Biochemist: The target is flavodoxin from Vibrio: MSTPEIARLKNNWLFDHVNVKFPTKESLQGKVLYQARMDTATYEHYLEVGEQPNGFSLDDIYLVDFHRLTVMFALLQGQQWGSEEEKSAILEFFTQIIFSPPCDLFVGFKDGQPFSTAIVTKHHSTALVSDVFCVGKATDKHFVSAVLEKAKVSASDYDEILIEVVE

The starting minibinder is: DEELSPEQAEFLEKYLKRIKKEVEENGDEMSIRDLFRILRRIWRIYQLVKEGMSPDEREYFFGLVFDILILIGEAIFEKRRRQ

This is the structural model for those sequences.
């Protein structure tokens, strides 16, 4: 499946925070690392998880709307890269974010600690859940379901809901 | 209530030490704009330290944040003096 328009929109939204007049070298390095990771992404249609047991409480999922949560989001994302240099570049990349449509960032907590991330993007009649990470799992479909509920994205309101998957 | 895990705190510590070293060694070569962008990032991390760390970790991490702020201030002041 080629990269969906909504995924390009989300990627460009992220890149726009770094494509400034005087970017730091490390934020540009983070952009390169992020883009390379996105080159391996695949896209699935979201299928509602039918069974009740969901290990994620909505009360433990927060919209990232303050600086503390942005850093927590970036720290979690950095766990997906191995070297200290890569982690540092990814942290710098994600901490450039300024909150704006069409993307909302979410952080999930478990046992009082940052545990999971996602970005929800809304564009026309399509929604995308991307940048999904859970400690110990790359993509957890139960977390995706919980994030969509927190973001108030339902199949009745959207013609298409996509999940971005990166190995 | 909402506190970093030990692994995430270690990640943040290494990141802050890396930034400190970078400003110590290369502050003279950084533009004033680069230094203000680092300052903005350190401000965001300060908010995390204040509200997302245990009391024991908070003192240590404030020390790292404060060290970096001093180094940035010195670098900016030195550049203005040269101009």
């Amino acid at each position: 499946m080629s990269t969906p328009e909504i995924a390009r929109l989300k990627n460009n939204w992220l890149f726009d925070h770094v494509n400034v007049k005087f970017p730091t070298k490390e934020s540009l390095q983070g952009k390169v690392l992020y883009q390379a990771r996105m080159d391996t992404a695949t896209y699935e249609h979201y299928l509602e998880v039918g069974e009740q047991p969901n290990g994620f409480s909505l009360d433990d999922i927060y919209l990232v709307d303050f600086h503390r949560l942005t850093v927590m989001f970036a720290l979690l994302q950095g766990q997906q890269w191995g070297s200290e240099e890569e982690k540092s570049a990814i942290l710098e990349f994600f901490t450039q974010i300024i909150f704006s449509p069409p993307c909302d960032l979410f952080v999930g907590f478990k046992d009082g600690q940052p545990f999971s991330t996602a970005i929800v993007t809304k564009h026309h009649s399509t929604a995308l859940v991307s940048d999904v990470f859970c400690v110990g799992k790359a993509t957890d479909k139960h977390f995706v379901s919980a994030v969509l509920e927190k973001a108030k994205v339902s199949a009745s309101d959207y013609d298409e809901i996509l999940i971005e998957v990166v190995e | 209530d909402e506190e970093l895990s030990p692994e995430q705190a270690e990640f943040l510590e290494k990141y802050l030490k890396r930034i400190k070293k970078e400003v110590e060694e290369n502050g003279d070569e950084m533009s004033i704009r680069d230094l203000f962008r680092i300052l903005r990032r350190i401000w965001r991390i300060y908010q995390l330290v204040k509200e997302g760390m245990s009391p024991d970790e908070r003192e240590y991490f404030f020390g790292l944040v404060f060290d970096i702020l001093i180094l940035i201030g010195e670098a900016i002041f030195e550049k203005r003096r040269r101009q």

Structural biologist: All structures and binding effects here are computed rather than measured, so they may be mistaken.

Biochemist: The first round mutates the binder from S to P at position 54, a loop site with no steady target contact. Would it hold on more firmly?

Structural biologist: Yes, more firmly, by prediction, and this becomes the working design. Proline makes no steady contact either, so contacts don't explain the gain; it may stiffen the loop.

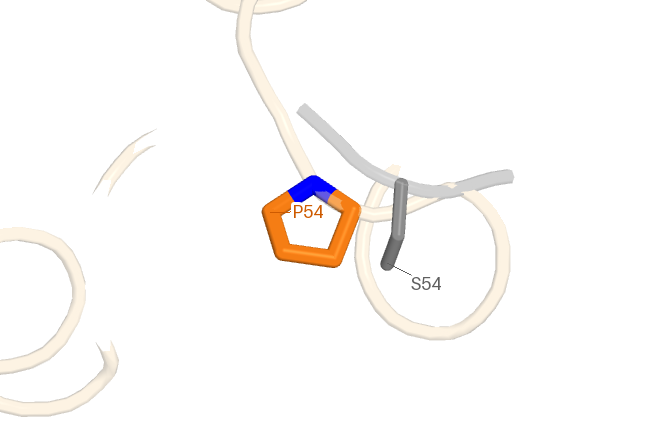
S to P at position 54, with no target residue close enough to draw; close-ups show old side chains gray, new ones orange and target residues blue. Dashes in these pictures mark polar contacts in a single prediction; the text follows the consensus of the predictions, so the two can differ.

Biochemist: Should we avoid combining R to F at position 41, I to F at 45 and L to G at 48? In helix 2, these touch target E92, V71, and R68, V71 and M72, respectively.

Structural biologist: Yes, predicted binding drops sharply, with no reliable placement. A lost salt bridge, crowding or the missing leucine could each contribute.

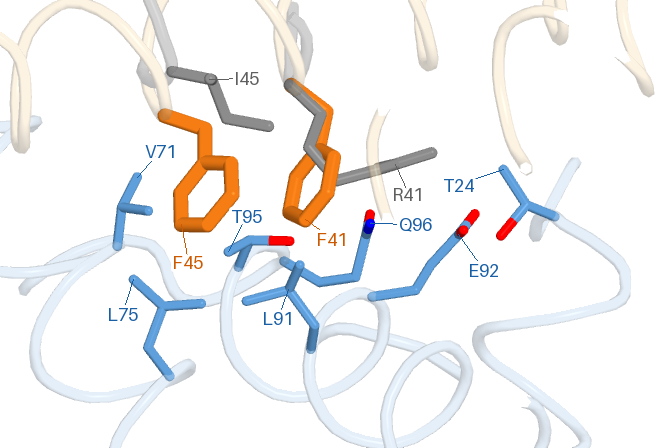
R to F at 41 and I to F at 45, overlaid on the earlier pose near target V71, E92 and T95.

Biochemist: D to Q at position 34, which grazes target F22 and P23: better, worse or a tie?

Structural biologist: A predicted tie, so it isn't kept. Glutamine rests against F22 and hydrogen-bonds to P23's backbone, while binder R37 trades target T24 for V20.

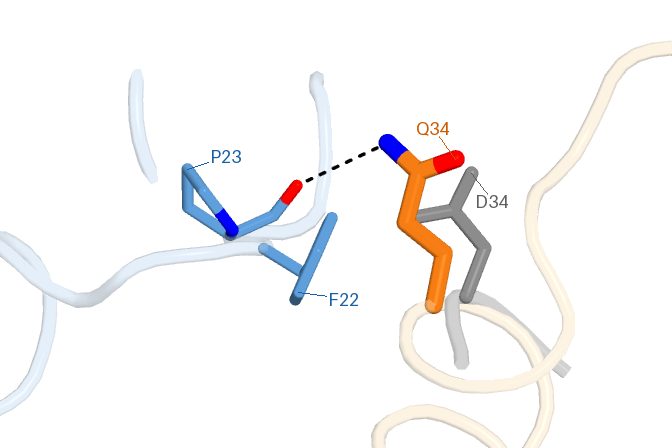
D to Q at 34, beside target F22 and P23.

Biochemist: Would R to E at position 33, which lies against target F22, strengthen the grip?

Structural biologist: No, the modelled grip weakens. Glutamate still touches F22, so the contacts leave this unexplained.

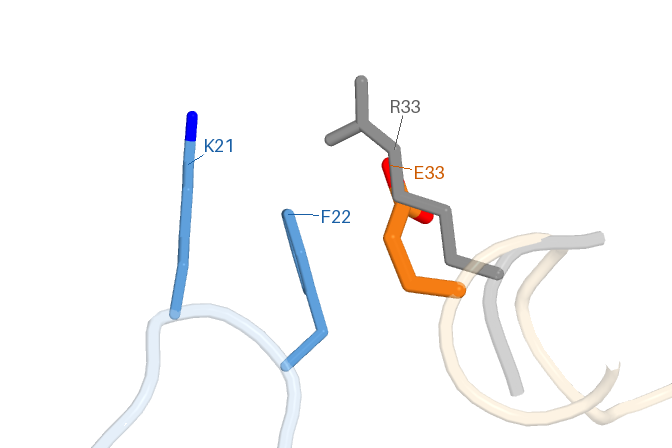
R to E at 33, beside target K21 and F22.

Biochemist: Next come D to E at position 1, L to E at 4 and R to K at 44. D1 brushes target G112, L4 touches target M72 and L75, and R44 hydrogen-bonds to target H67 and the T95 and I97 backbones. Weaker or stronger?

Structural biologist: Much weaker in prediction, with no trustworthy pose. A charge facing greasy M72 and L75 could be costly, but no mutation is isolated.

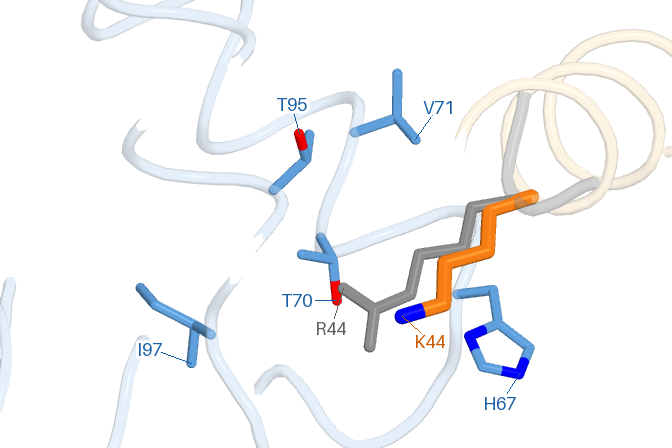
R to K at 44, overlaid on the earlier pose near target H67, T95 and I97.

Biochemist: Is E to A at position 2 with D to E at 34 worse than the working design? E2 hydrogen-bonds to target Y62, touches F109 and salt-bridges R68; D34 skims target F22 and P23.

Structural biologist: Yes, predicted binding is far worse and the placement uncertain. Alanine cannot make E2's polar bonds, though position 34 may share the blame.

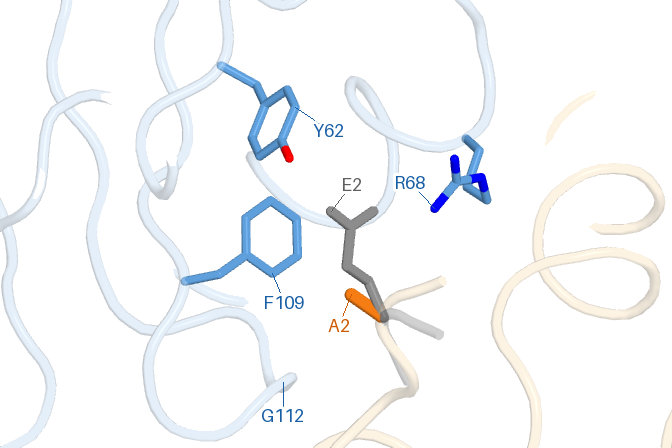
E to A at 2, near target Y62, R68 and F109.

Biochemist: Would E to A at position 3, P to R at 6 and R to S at 44 tighten the hold? E3 bonds backbone to backbone with target G112, P6 grazes target Q113, and R44 reaches target H67, T95 and I97.

Structural biologist: No, the computed hold is far looser, without a dependable pose. Serine may leave a gap, but the three effects can't be separated.

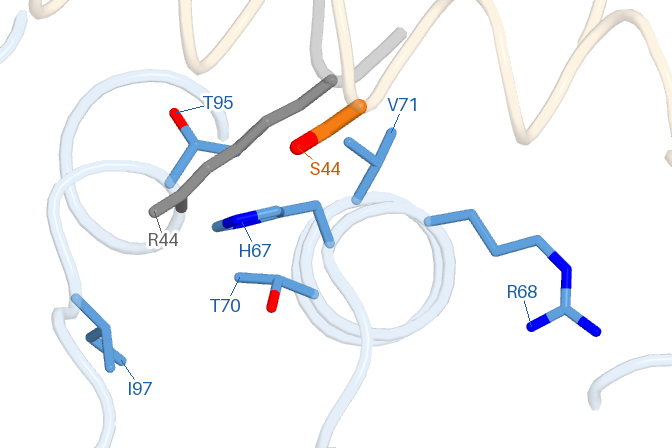
R to S at 44, near target H67, V71 and T95.

Biochemist: Should R to M at position 44 be avoided, given arginine's hydrogen bonds to target H67, T95 and I97?

Structural biologist: No, it boosts predicted binding greatly and joins the working design. Methionine nestles against target H67, T70, V71 and T95, which probably suit a flexible, nonpolar chain better than a charge. Binder R40 takes over bonding to T95's backbone, and binder Y15 bonds to target E92.

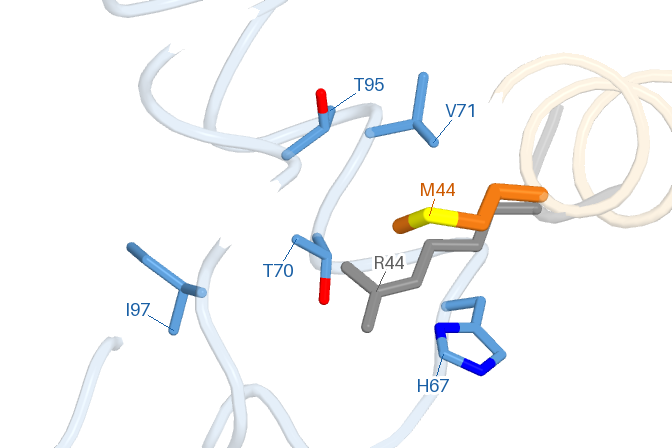
R to M at 44, among target H67, T70, V71 and T95.

Biochemist: How would you tag F to D at position 11, E to R at 22 and R to I at 41 together? F11 touches target L75, G78 and K87, E22 has no steady partner, and R41 bonds to target E92 and T95.

Structural biologist: Better, as modelled, and all three carry forward. D11 salt-bridges target K87, R22 salt-bridges target E26 and E92, and I41 lies against E92. Matching charges plausibly helps, but no single mutation can take the credit.

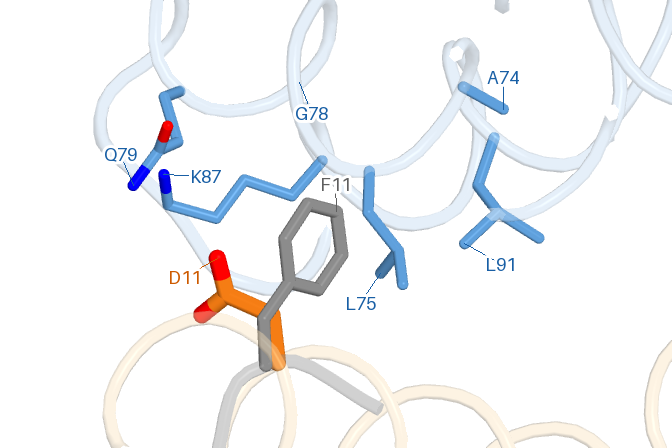
F to D at 11, near target L75, G78 and K87.

Biochemist: Would pairing R to E at position 33 with D to Q at 34 strengthen the grip? R33 touches target F22; D34 brushes F22, P23 and T24.

Structural biologist: Yes, it strengthens predicted binding, and both stay. Each touches F22, and Q34 hydrogen-bonds to P23's backbone. Earlier, E33 alone ranked worse and Q34 alone tied, so the gain may depend on their pairing or on the intervening mutations.

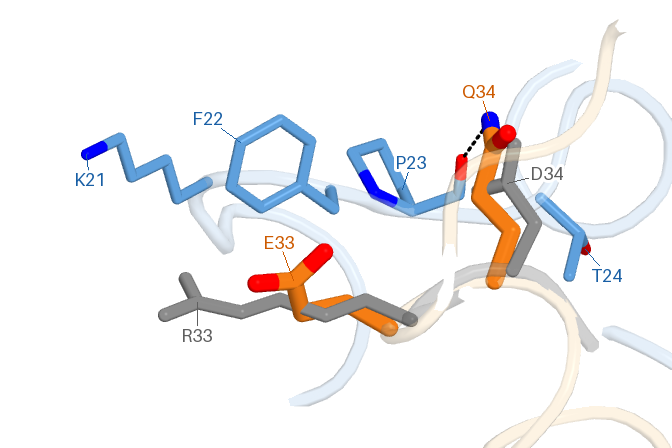
R to E at 33 and D to Q at 34, near target F22 and P23.

Biochemist: Does L to A at position 12, which contacts target L75, weaken or strengthen the hold?

Structural biologist: Neither; the computed hold is essentially unchanged, and leucine stays. Alanine still reaches L75, so the extra bulk seems dispensable.

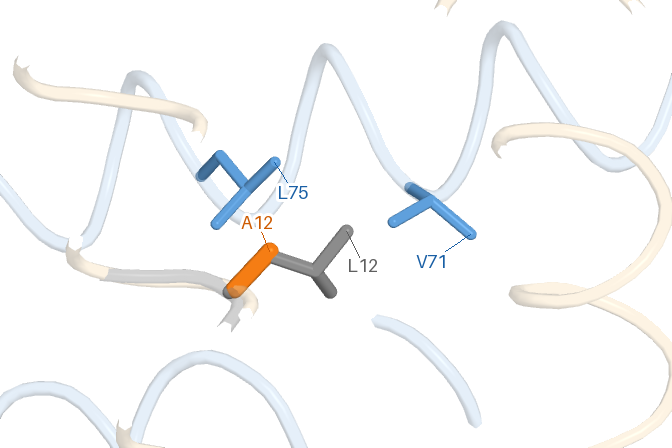
L to A at 12, near target V71 and L75.

Biochemist: Is D to G at position 11, where aspartate salt-bridges target K87, worse than the working design?

Structural biologist: No, it is predicted to be equivalent, and aspartate remains. Glycine only grazes target L75, while other contacts shuffle, with binder K14 replacing R18 as target E84's salt-bridge partner. The K87 bridge looks optional.

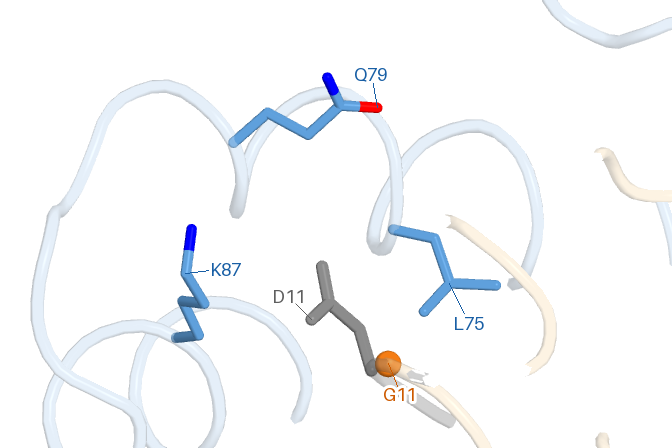
D to G at 11, near target L75, Q79 and K87.

Biochemist: With E to R at position 3, whose backbone bonds to target G112, would the binder hold more firmly?

Structural biologist: No, about as firmly, by prediction, so glutamate stays. The backbone bond survives, which probably explains why reversing the charge matters little.

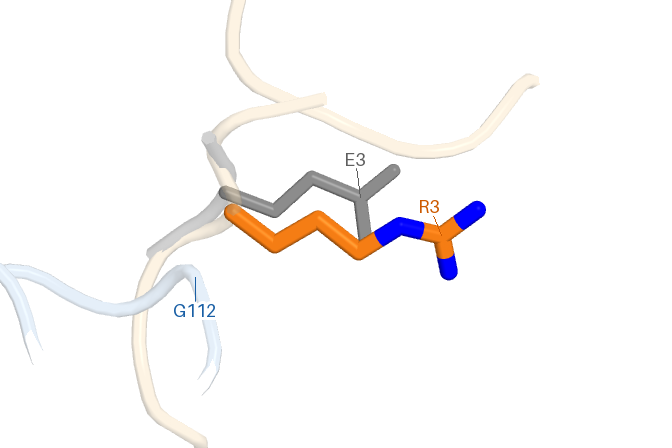
E to R at 3, beside target G112.

Biochemist: Should I to Y at position 41, where isoleucine meets target E92, be avoided?

Structural biologist: Yes, predicted binding falls steeply and no convincing pose emerges. Arginine and isoleucine both fit here, so a rigid ring may be too bulky, consistent with the earlier variant containing F41.

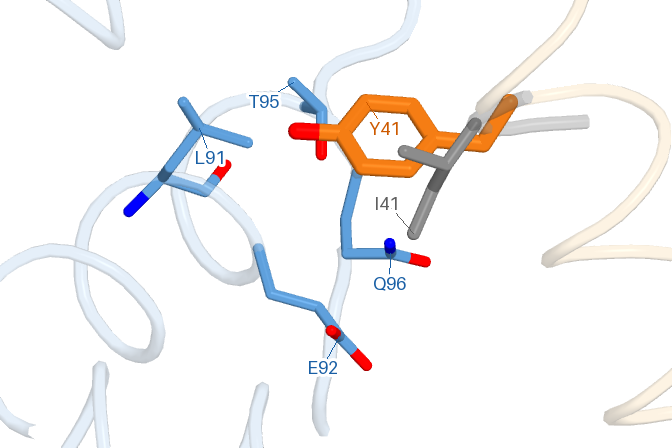
I to Y at 41, overlaid on the earlier pose near target L91, E92 and T95.

Biochemist: Y15 touches target S88 and L91 and hydrogen-bonds to E92. Is Y to A at position 15 better, worse or tied?

Structural biologist: Tied in the prediction, and tyrosine is retained. Alanine scarcely reaches S88 and L91, and binder K14 again replaces R18 at target E84. Despite its contacts, the ring appears to add little.

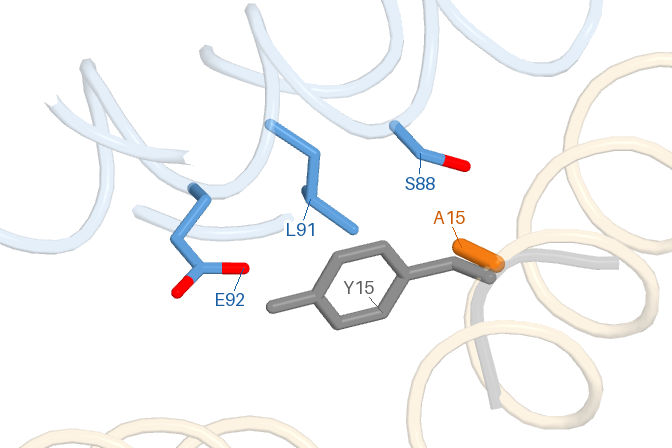
Y to A at 15, near target S88, L91 and E92.

Biochemist: Would A to M at position 9, M to K at 44 and I to G at 70 strengthen the grip? Binder A9 and I70 lack steady target contacts; M44 sits against target H67, T70, V71 and T95.

Structural biologist: No, the modelled grip weakens greatly and the pose changes. K44 only brushes target E84, G70 grazes target R68, and M9 finds no steady partner. Lysine may be unwelcome in methionine's niche, or glycine may destabilize helix 3.

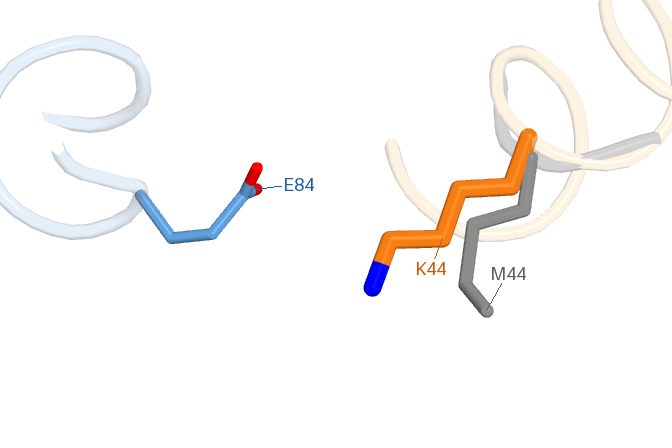
M to K at 44, with the old binder overlaid on the new pose near target E84.

Biochemist: Which design is best overall?

Structural biologist: The working design from round ten, with D11, R22, E33, Q34, I41, M44 and P54. It has a confidently modelled interface and far better predicted binding than the start.

Its sequence is: DEELSPEQAEDLEKYLKRIKKRVEENGDEMSIEQLFRILRIIWMIYQLVKEGMPPDEREYFFGLVFDILILIGEAIFEKRRRQ

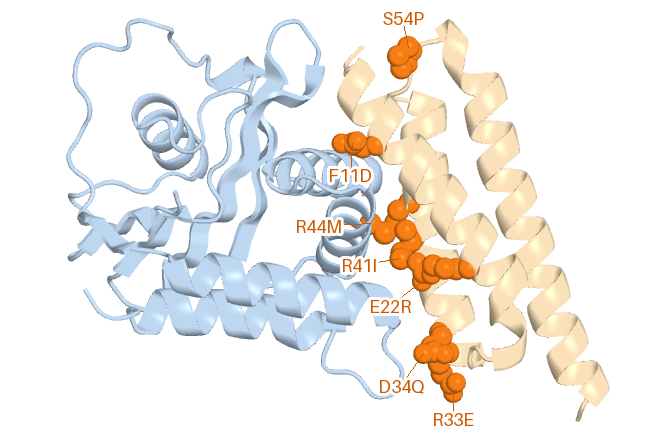
The final complex, with the target pale blue, the binder pale orange and side chains that differ from the start as orange spheres.

Biochemist: What does this target want from a binder?

Structural biologist: The predictions most clearly favor a flexible, nonpolar methionine at binder position 44, against target H67, T70, V71 and T95. Binder L4, I45 and L48 extend the nonpolar contact over target V71, M72 and L75, and E2 bonds to target Y62, although these were only mutated in combinations.

Around that center, the favored design has isoleucine at 41, a positive residue at 22 facing target E26 and E92, and E33 with Q34 at target F22, each adopted within a group. Proline at 54 helps without a steady contact. Positions 3, 11, 12 and 15 each tolerate the substitution tried singly.

The predictions argue against an aromatic ring at 41 and E33 without Q34 on the earlier design. Less certainly, they discourage lysine or serine at 44, a charge at 4, and stripping the side chains at 2 or 48.